Residue substitutions in a nanobody against a DNA methyltransferase

The target was a DNA methyltransferase, or possibly one domain of it: MEPRFGRRSTAASSGKGTETAAAPAAPSATQRILALVARIPSGRVMTYGDIADALGLGSPRQVGRALAGTDLDIPWHRVVRSDGTMAEHVRDRQRQLLLNEGVGIVGERVDLEVHQWSDAMPNHRHDT

The starting nanobody, numbered sequentially along its chain like the target, was: EVQLVESGGGLVQAGGSLRLSCVASGITISNDFMAWYRQPPGNERDWVATILRKSTSYADSVKGRFTVSRDNAKNTLYLQMNSLEPEDTATYYCWDMRADIWGQGTLVTVSS

Here is the predicted structure of the unmutated complex.
Amino acid sequence: MEPRFGRRSTAASSGKGTETAAAPAAPSATQRILALVARIPSGRVMTYGDIADALGLGSPRQVGRALAGTDLDIPWHRVVRSDGTMAEHVRDRQRQLLLNEGVGIVGERVDLEVHQWSDAMPNHRHDT
Amino acid sequence: EVQLVESGGGLVQAGGSLRLSCVASGITISNDFMAWYRQPPGNERDWVATILRKSTSYADSVKGRFTVSRDNAKNTLYLQMNSLEPEDTATYYCWDMRADIWGQGTLVTVSS
């Protein structure tokens, strides 16, 4: 939610731990979600839970909100539910985009055993 | 070895413009997911703008006034800031997602 609404000074500091270094804060959860989704290769998918787990988030709902709220041209269609199904309001469009990328869909479900992408497998043969 | 270095900050009067630069070394930033953040005095760091390849996204408070861009030949990310307001006073940081690194920040002060 924070990135959606511009900044208001509602984050009053709590005095829980005052010895935290003054290092720059990590990017917002929304920006980290969007950055990870942007890396999902064509022909692969992640689940909302996969993304939440990879980033240490408390809820997959944050992933859905970040994707719904962004103006970035990211491959939101490569994110599916844990059972391989797609959200009802975008299902036809998402299905079409995934099929165009060679993603196997049986009935209403993406074949996760074939297409699920793990961010734990970096592409280490590319020096970029 | 891998660094982002922001520059271009300074004192400017309200209504003025500044262009911030973020020069990368030790990595090539072409097409990277990168963002600008700012930290107003006494406040938490706020997201400003993001670029991924050629698409961009902006916080509502800066839309229409700020433009993020990238010059791949110079390995540099820019933030063009127009119609500056005192509320834009902050230290501005660039962030690169792939390297997960920040610059040191550059201070922008907008006087009324």

All structures and binding outcomes described here came from computation, and none was measured.

Round 1 introduced S57L into the starting nanobody, the initial template (the best design so far), and predicted binding became much looser. In CDR2, the serine had rested against target L72. The variant could not be placed reliably, but this spot may be too polar or confined for leucine.

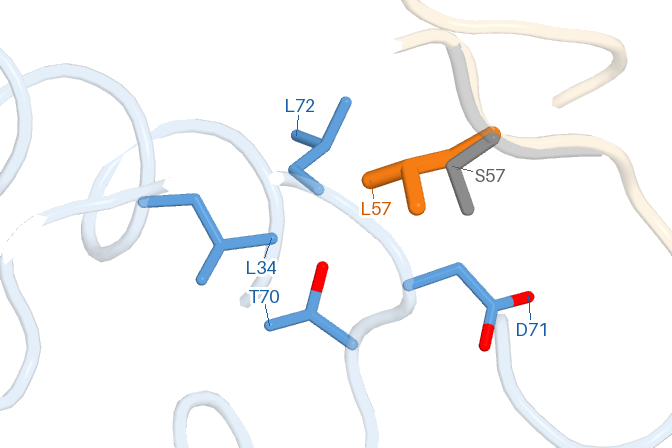
S57L laid onto the template's pose near target L34, T70, D71 and L72, with the old side chain gray, the new one orange and target residues blue. Here and below, any dashes link polar atoms that lie close in one sampled model; some don't hold up in repeat predictions, and the text doesn't count them.

Round 2 examined F33D, which sharply reduced predicted binding. The CDR1 phenylalanine had covered target L34, A35 and L72. No dependable structure emerged, though a charge would be expected to suit this nonpolar patch poorly.

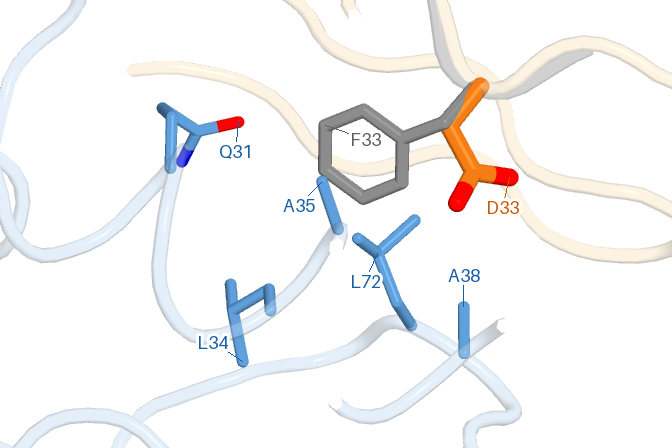
F33D laid onto the template's pose, with target Q31, L34, A35, A38 and L72.

In round 3, the computed affinity of the W95F variant fell below the template's. The CDR3 tryptophan had packed against target P27. Proline often stacks on aromatic rings, and the smaller ring perhaps offered too little surface, although its placement was uncertain.

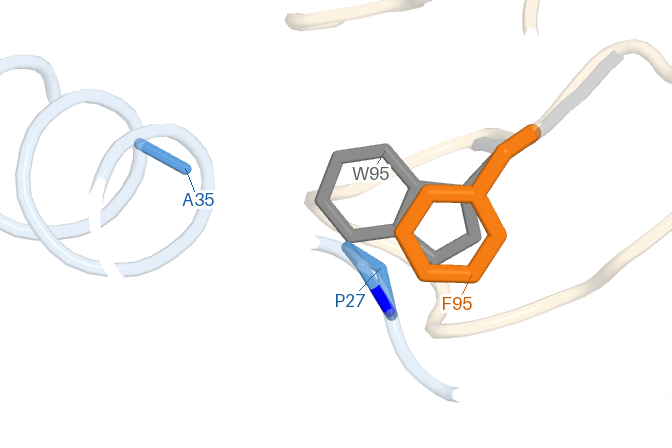
W95F overlaid on the template's pose, beside target P27 and A35.

With F33L in round 4, the nanobody was predicted to grip more loosely than the template. The variant's position was unresolved, but leucine, though hydrophobic, may have covered target L34, A35 and L72 less fully than the flat ring.

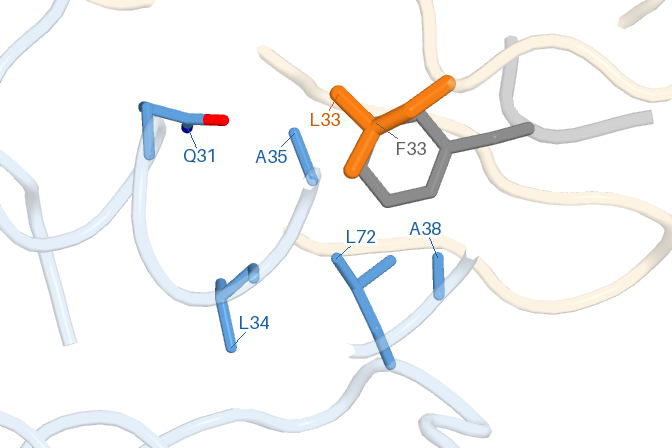
F33L with target Q31, L34, A35, A38 and L72.

Introducing L52M in round 5 gave far looser modelled binding. The CDR2 leucine had touched target A38. No trustworthy arrangement was found for methionine, whose flexible chain may have been costlier to hold in place.

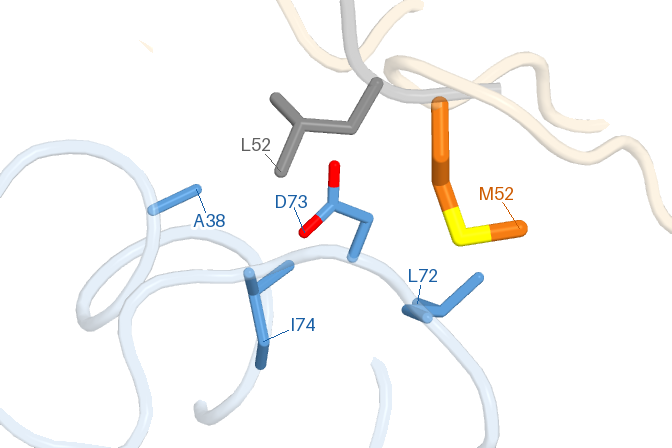
L52M near target A38, L72, D73 and I74.

Round 6 tested T50S, and the prediction was reduced binding. This CDR2 threonine had hydrogen-bonded to target Q31 and packed against target L72. Serine kept the hydroxyl but lacked the methyl group, suggesting a loss of packing that the uncertain structure could not confirm.

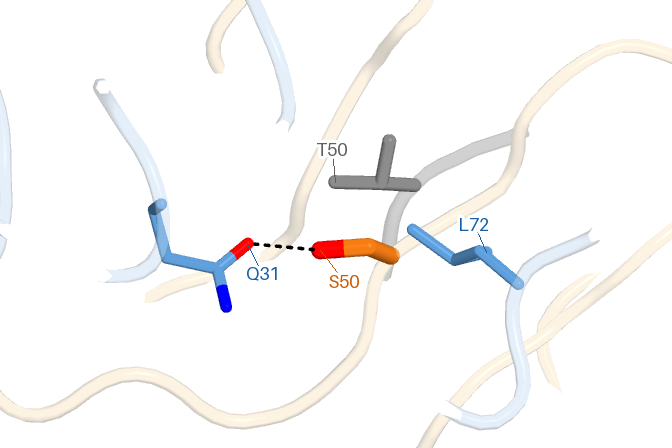
T50S with target Q31 and L72.

For F33W in round 7, calculated affinity declined relative to the template. Tryptophan was possibly too bulky for the space phenylalanine had filled against target L34, A35 and L72, but its own contacts were undetermined.

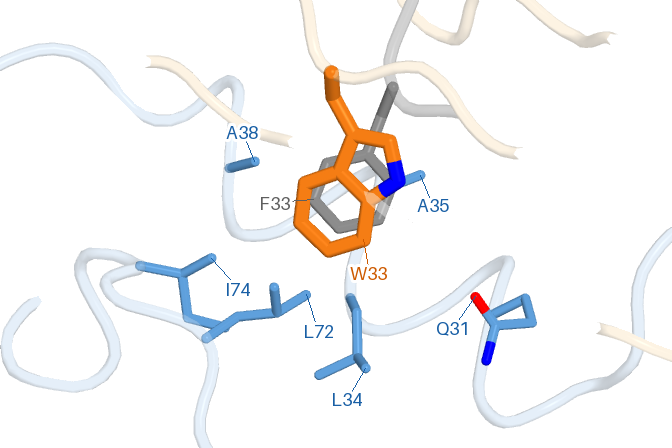
F33W among target Q31, L34, A35, A38, L72 and I74.

Once T50V was made in round 8, the expected grip was much weaker than the template's. Valine resembled threonine in shape but had no hydroxyl to offer target Q31. Although the variant could not be positioned with confidence, this result and T50S suggested that both of threonine's groups mattered.

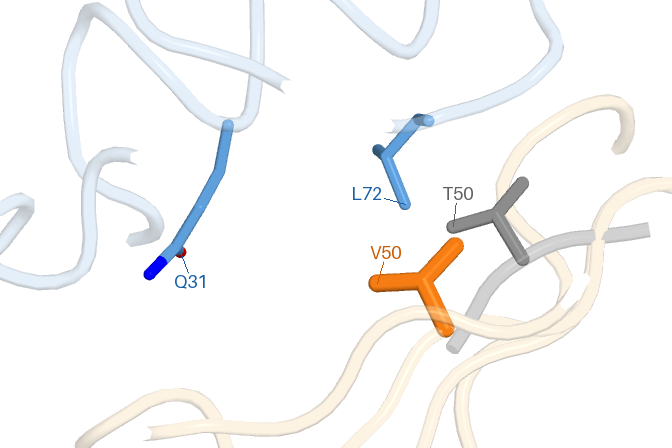
T50V beside target Q31 and L72.

Round 9 brought in W95Y, and predicted binding loosened. The model settled on no clear arrangement. Like phenylalanine, tyrosine probably fell short of the broad face that tryptophan had presented to target P27.

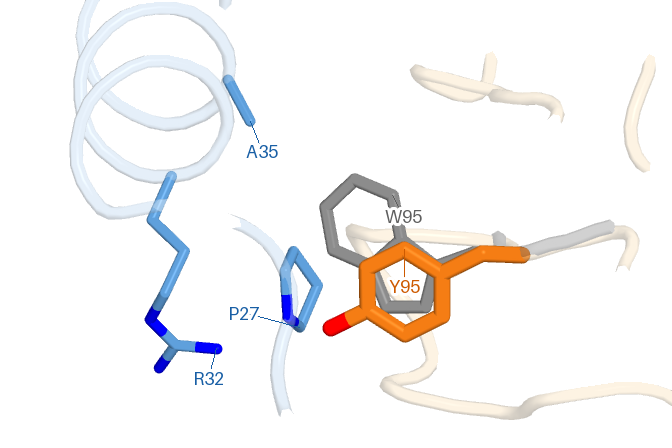
W95Y placed on the template's pose, with target P27, R32 and A35.

The substitution in round 10, T50R, greatly reduced modelled binding. No reliable complex resulted, but a long, charged arginine was unlikely to fit where the compact threonine had met target Q31 and L72.

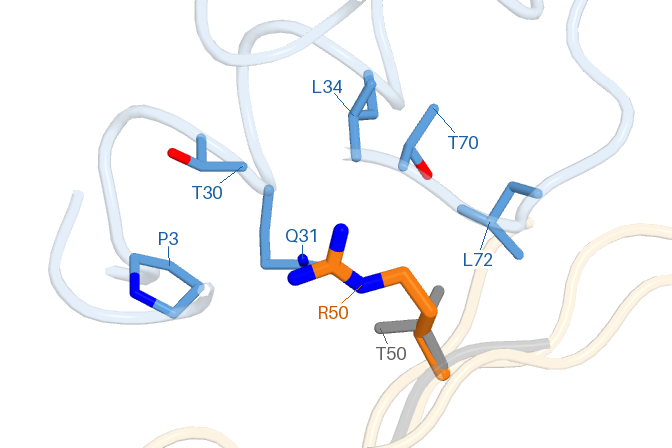
T50R laid onto the template's pose, near target P3, T30, Q31, L34, T70 and L72.

In round 11, the computed affinity of the L52F variant improved over the template's. Leucine had reached only target A38, whereas phenylalanine also packed against target D73 and I74. The rigid ring apparently bridged the helix and the neighboring loop. The nanobody shifted on the target, and its framework W102 lost contact with target P24. L52F was carried into the new template.

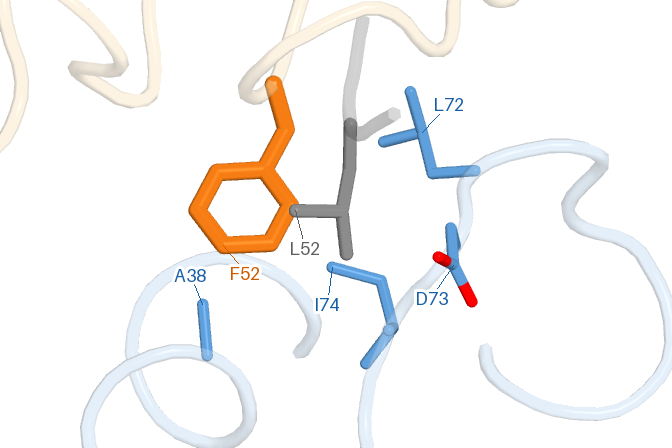
L52F with target A38, L72, D73 and I74.

With F33Y in round 12, the nanobody was predicted to hold far more loosely than this template, in which F33 touched target I74 as well as L34, A35 and L72. The variant's placement was doubtful, but the added hydroxyl may have been crowded or left without a partner in these nonpolar surroundings.

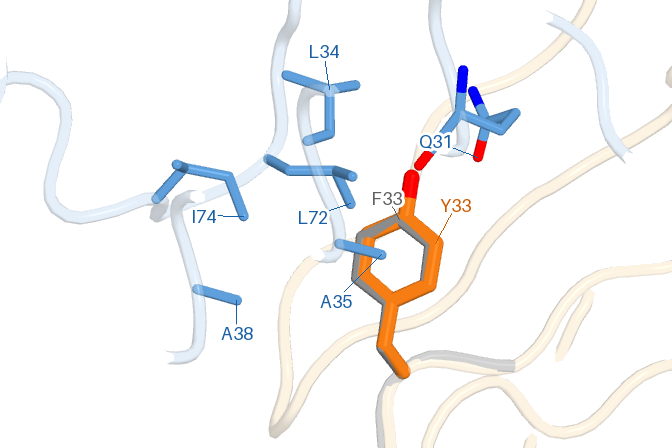
F33Y overlaid on the template's pose, with target Q31, L34, A35, A38, L72 and I74.

Introducing M97D in round 13 gave much tighter predicted binding. The CDR3 methionine had packed against target A35 and R39. Aspartate kept the A35 contact and formed a salt bridge with R39, so pairing the arginine's charge was the likely source of the gain. The template now carried L52F/M97D.

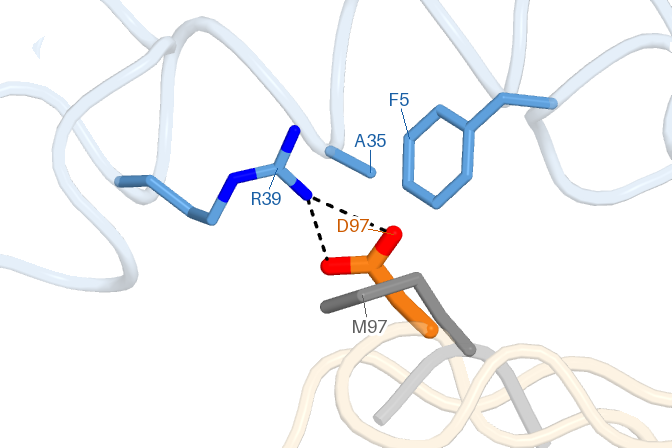
M97D with target F5, A35 and R39.

Round 14 examined S55H, which strongly reduced computed binding. The CDR2 serine had packed against target L72 and D73 and hydrogen-bonded to the D73 backbone. Histidine still touched both residues, but the bond disappeared and the nanobody moved, suggesting that a small hydroxyl side chain better suited this close approach.

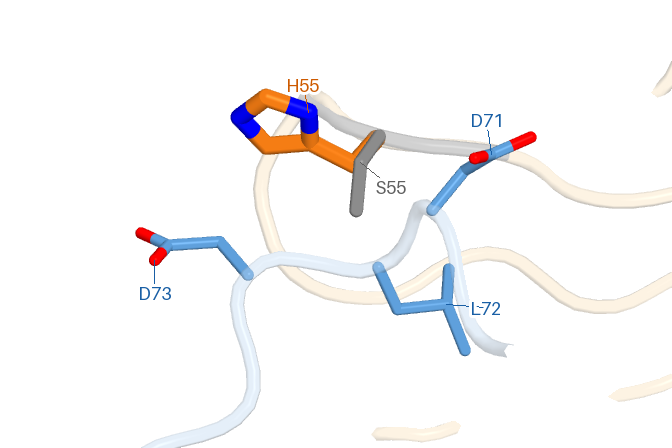
S55H near target D71, L72 and D73, with the old nanobody laid onto the new pose.

Round 15 returned to F33L, and modelled affinity declined relative to the current template. This time the contacts could be read: leucine retained target L34 and A35 but no longer reached L72, and the nanobody's framework W47 lost its hydrogen bond to target Q31. This supported the idea that the ring was needed to span the patch.

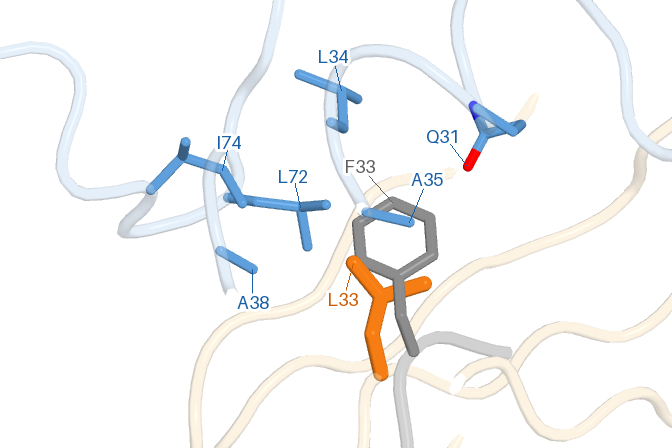
F33L among target Q31, L34, A35, A38, L72 and I74.

Once A99D was made in round 16, the expected grip was about as tight as the template's. Neither side chain at this CDR3 position touched the target consistently, so the new charge seemingly had no partner. The nanobody's R45 lost contact with target P24 at no evident cost. The substitution was not kept.

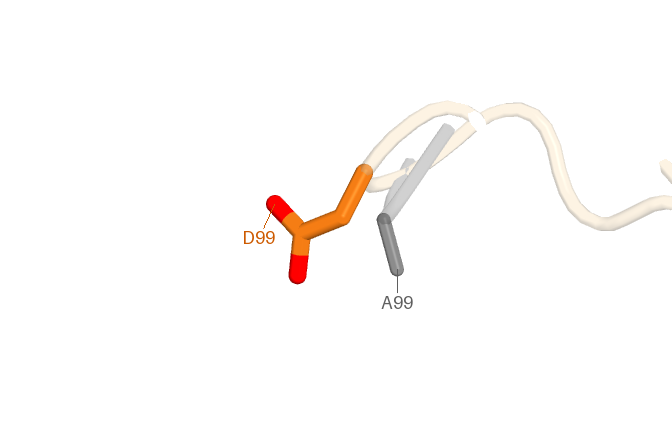
A99D with the old nanobody laid onto the new pose and no target residue close enough to draw.

Reintroducing F33W in round 17 made predicted binding far looser than the template's. Phenylalanine's contacts with target L34, A35 and L72 again gave way to an unresolved structure. Excess bulk remained a plausible cause, though the contacts did not explain why the penalty was larger than before.

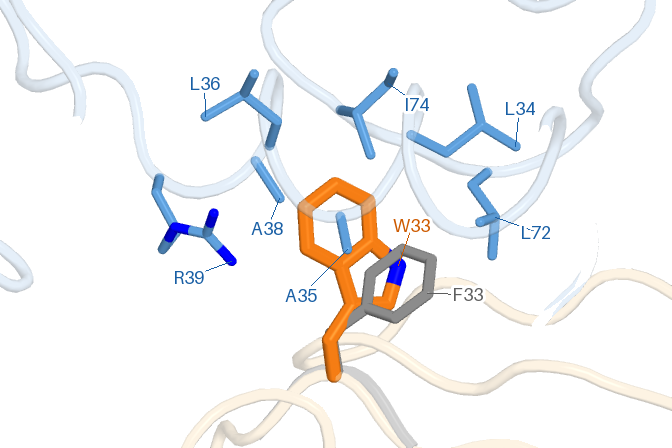
F33W placed on the template's pose, near target L34, A35, L36, A38, R39, L72 and I74.

Round 18 tested S57D, and the prediction was enhanced binding. Serine had touched only target L72. Aspartate kept that contact, packed against target T70 and D71, and hydrogen-bonded to T70 and the D71 backbone. The nanobody shifted, and its R45 left target P24. The new bonds, which leucine's side chain could not have made, presumably outweighed repulsion from the nearby negative charge of D71. S57D was retained.

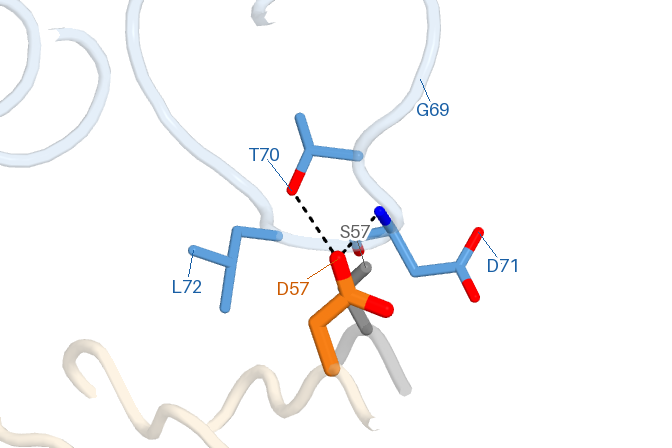
S57D with target G69, T70, D71 and L72.

The best design overall carried L52F/S57D/M97D. It had a confidently modelled interface and was predicted to bind far better than the starting nanobody: EVQLVESGGGLVQAGGSLRLSCVASGITISNDFMAWYRQPPGNERDWVATIFRKSTDYADSVKGRFTVSRDNAKNTLYLQMNSLEPEDTATYYCWDDRADIWGQGTLVTVSS

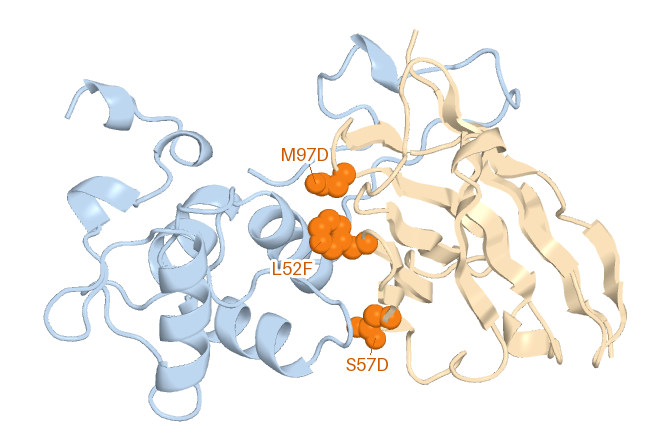
The final complex, with the target pale blue, the nanobody pale orange and the side chains that differ from the start shown as orange spheres.

The predictions favored a nanobody with a closely fitted hydrophobic center. Phenylalanine at its position 33 covered target L34, A35 and L72, and phenylalanine at 52 joined target A38 to I74. Threonine at 50 supplied both a hydrogen bond to target Q31 and packing on L72, while tryptophan at 95 lay against target P27. The framework residues Y37, R45, W47 and W102 contacted target A25 to S28 and Q31, but their importance was not tested by substitution.

Around this center, the models preferred short polar side chains with specific partners: aspartate at nanobody position 97 for target R39, aspartate at 57 for target T70 and the D71 backbone, and serine at 55 for the target D73 backbone. They argued against making F33 smaller, larger or more polar, replacing T50, shrinking W95, or placing methionine at 52, histidine at 55 or leucine at 57. Negative charge improved predicted binding where it found an arginine or hydrogen-bond donors, made no clear difference at position 99, and was heavily penalized on the hydrophobic patch.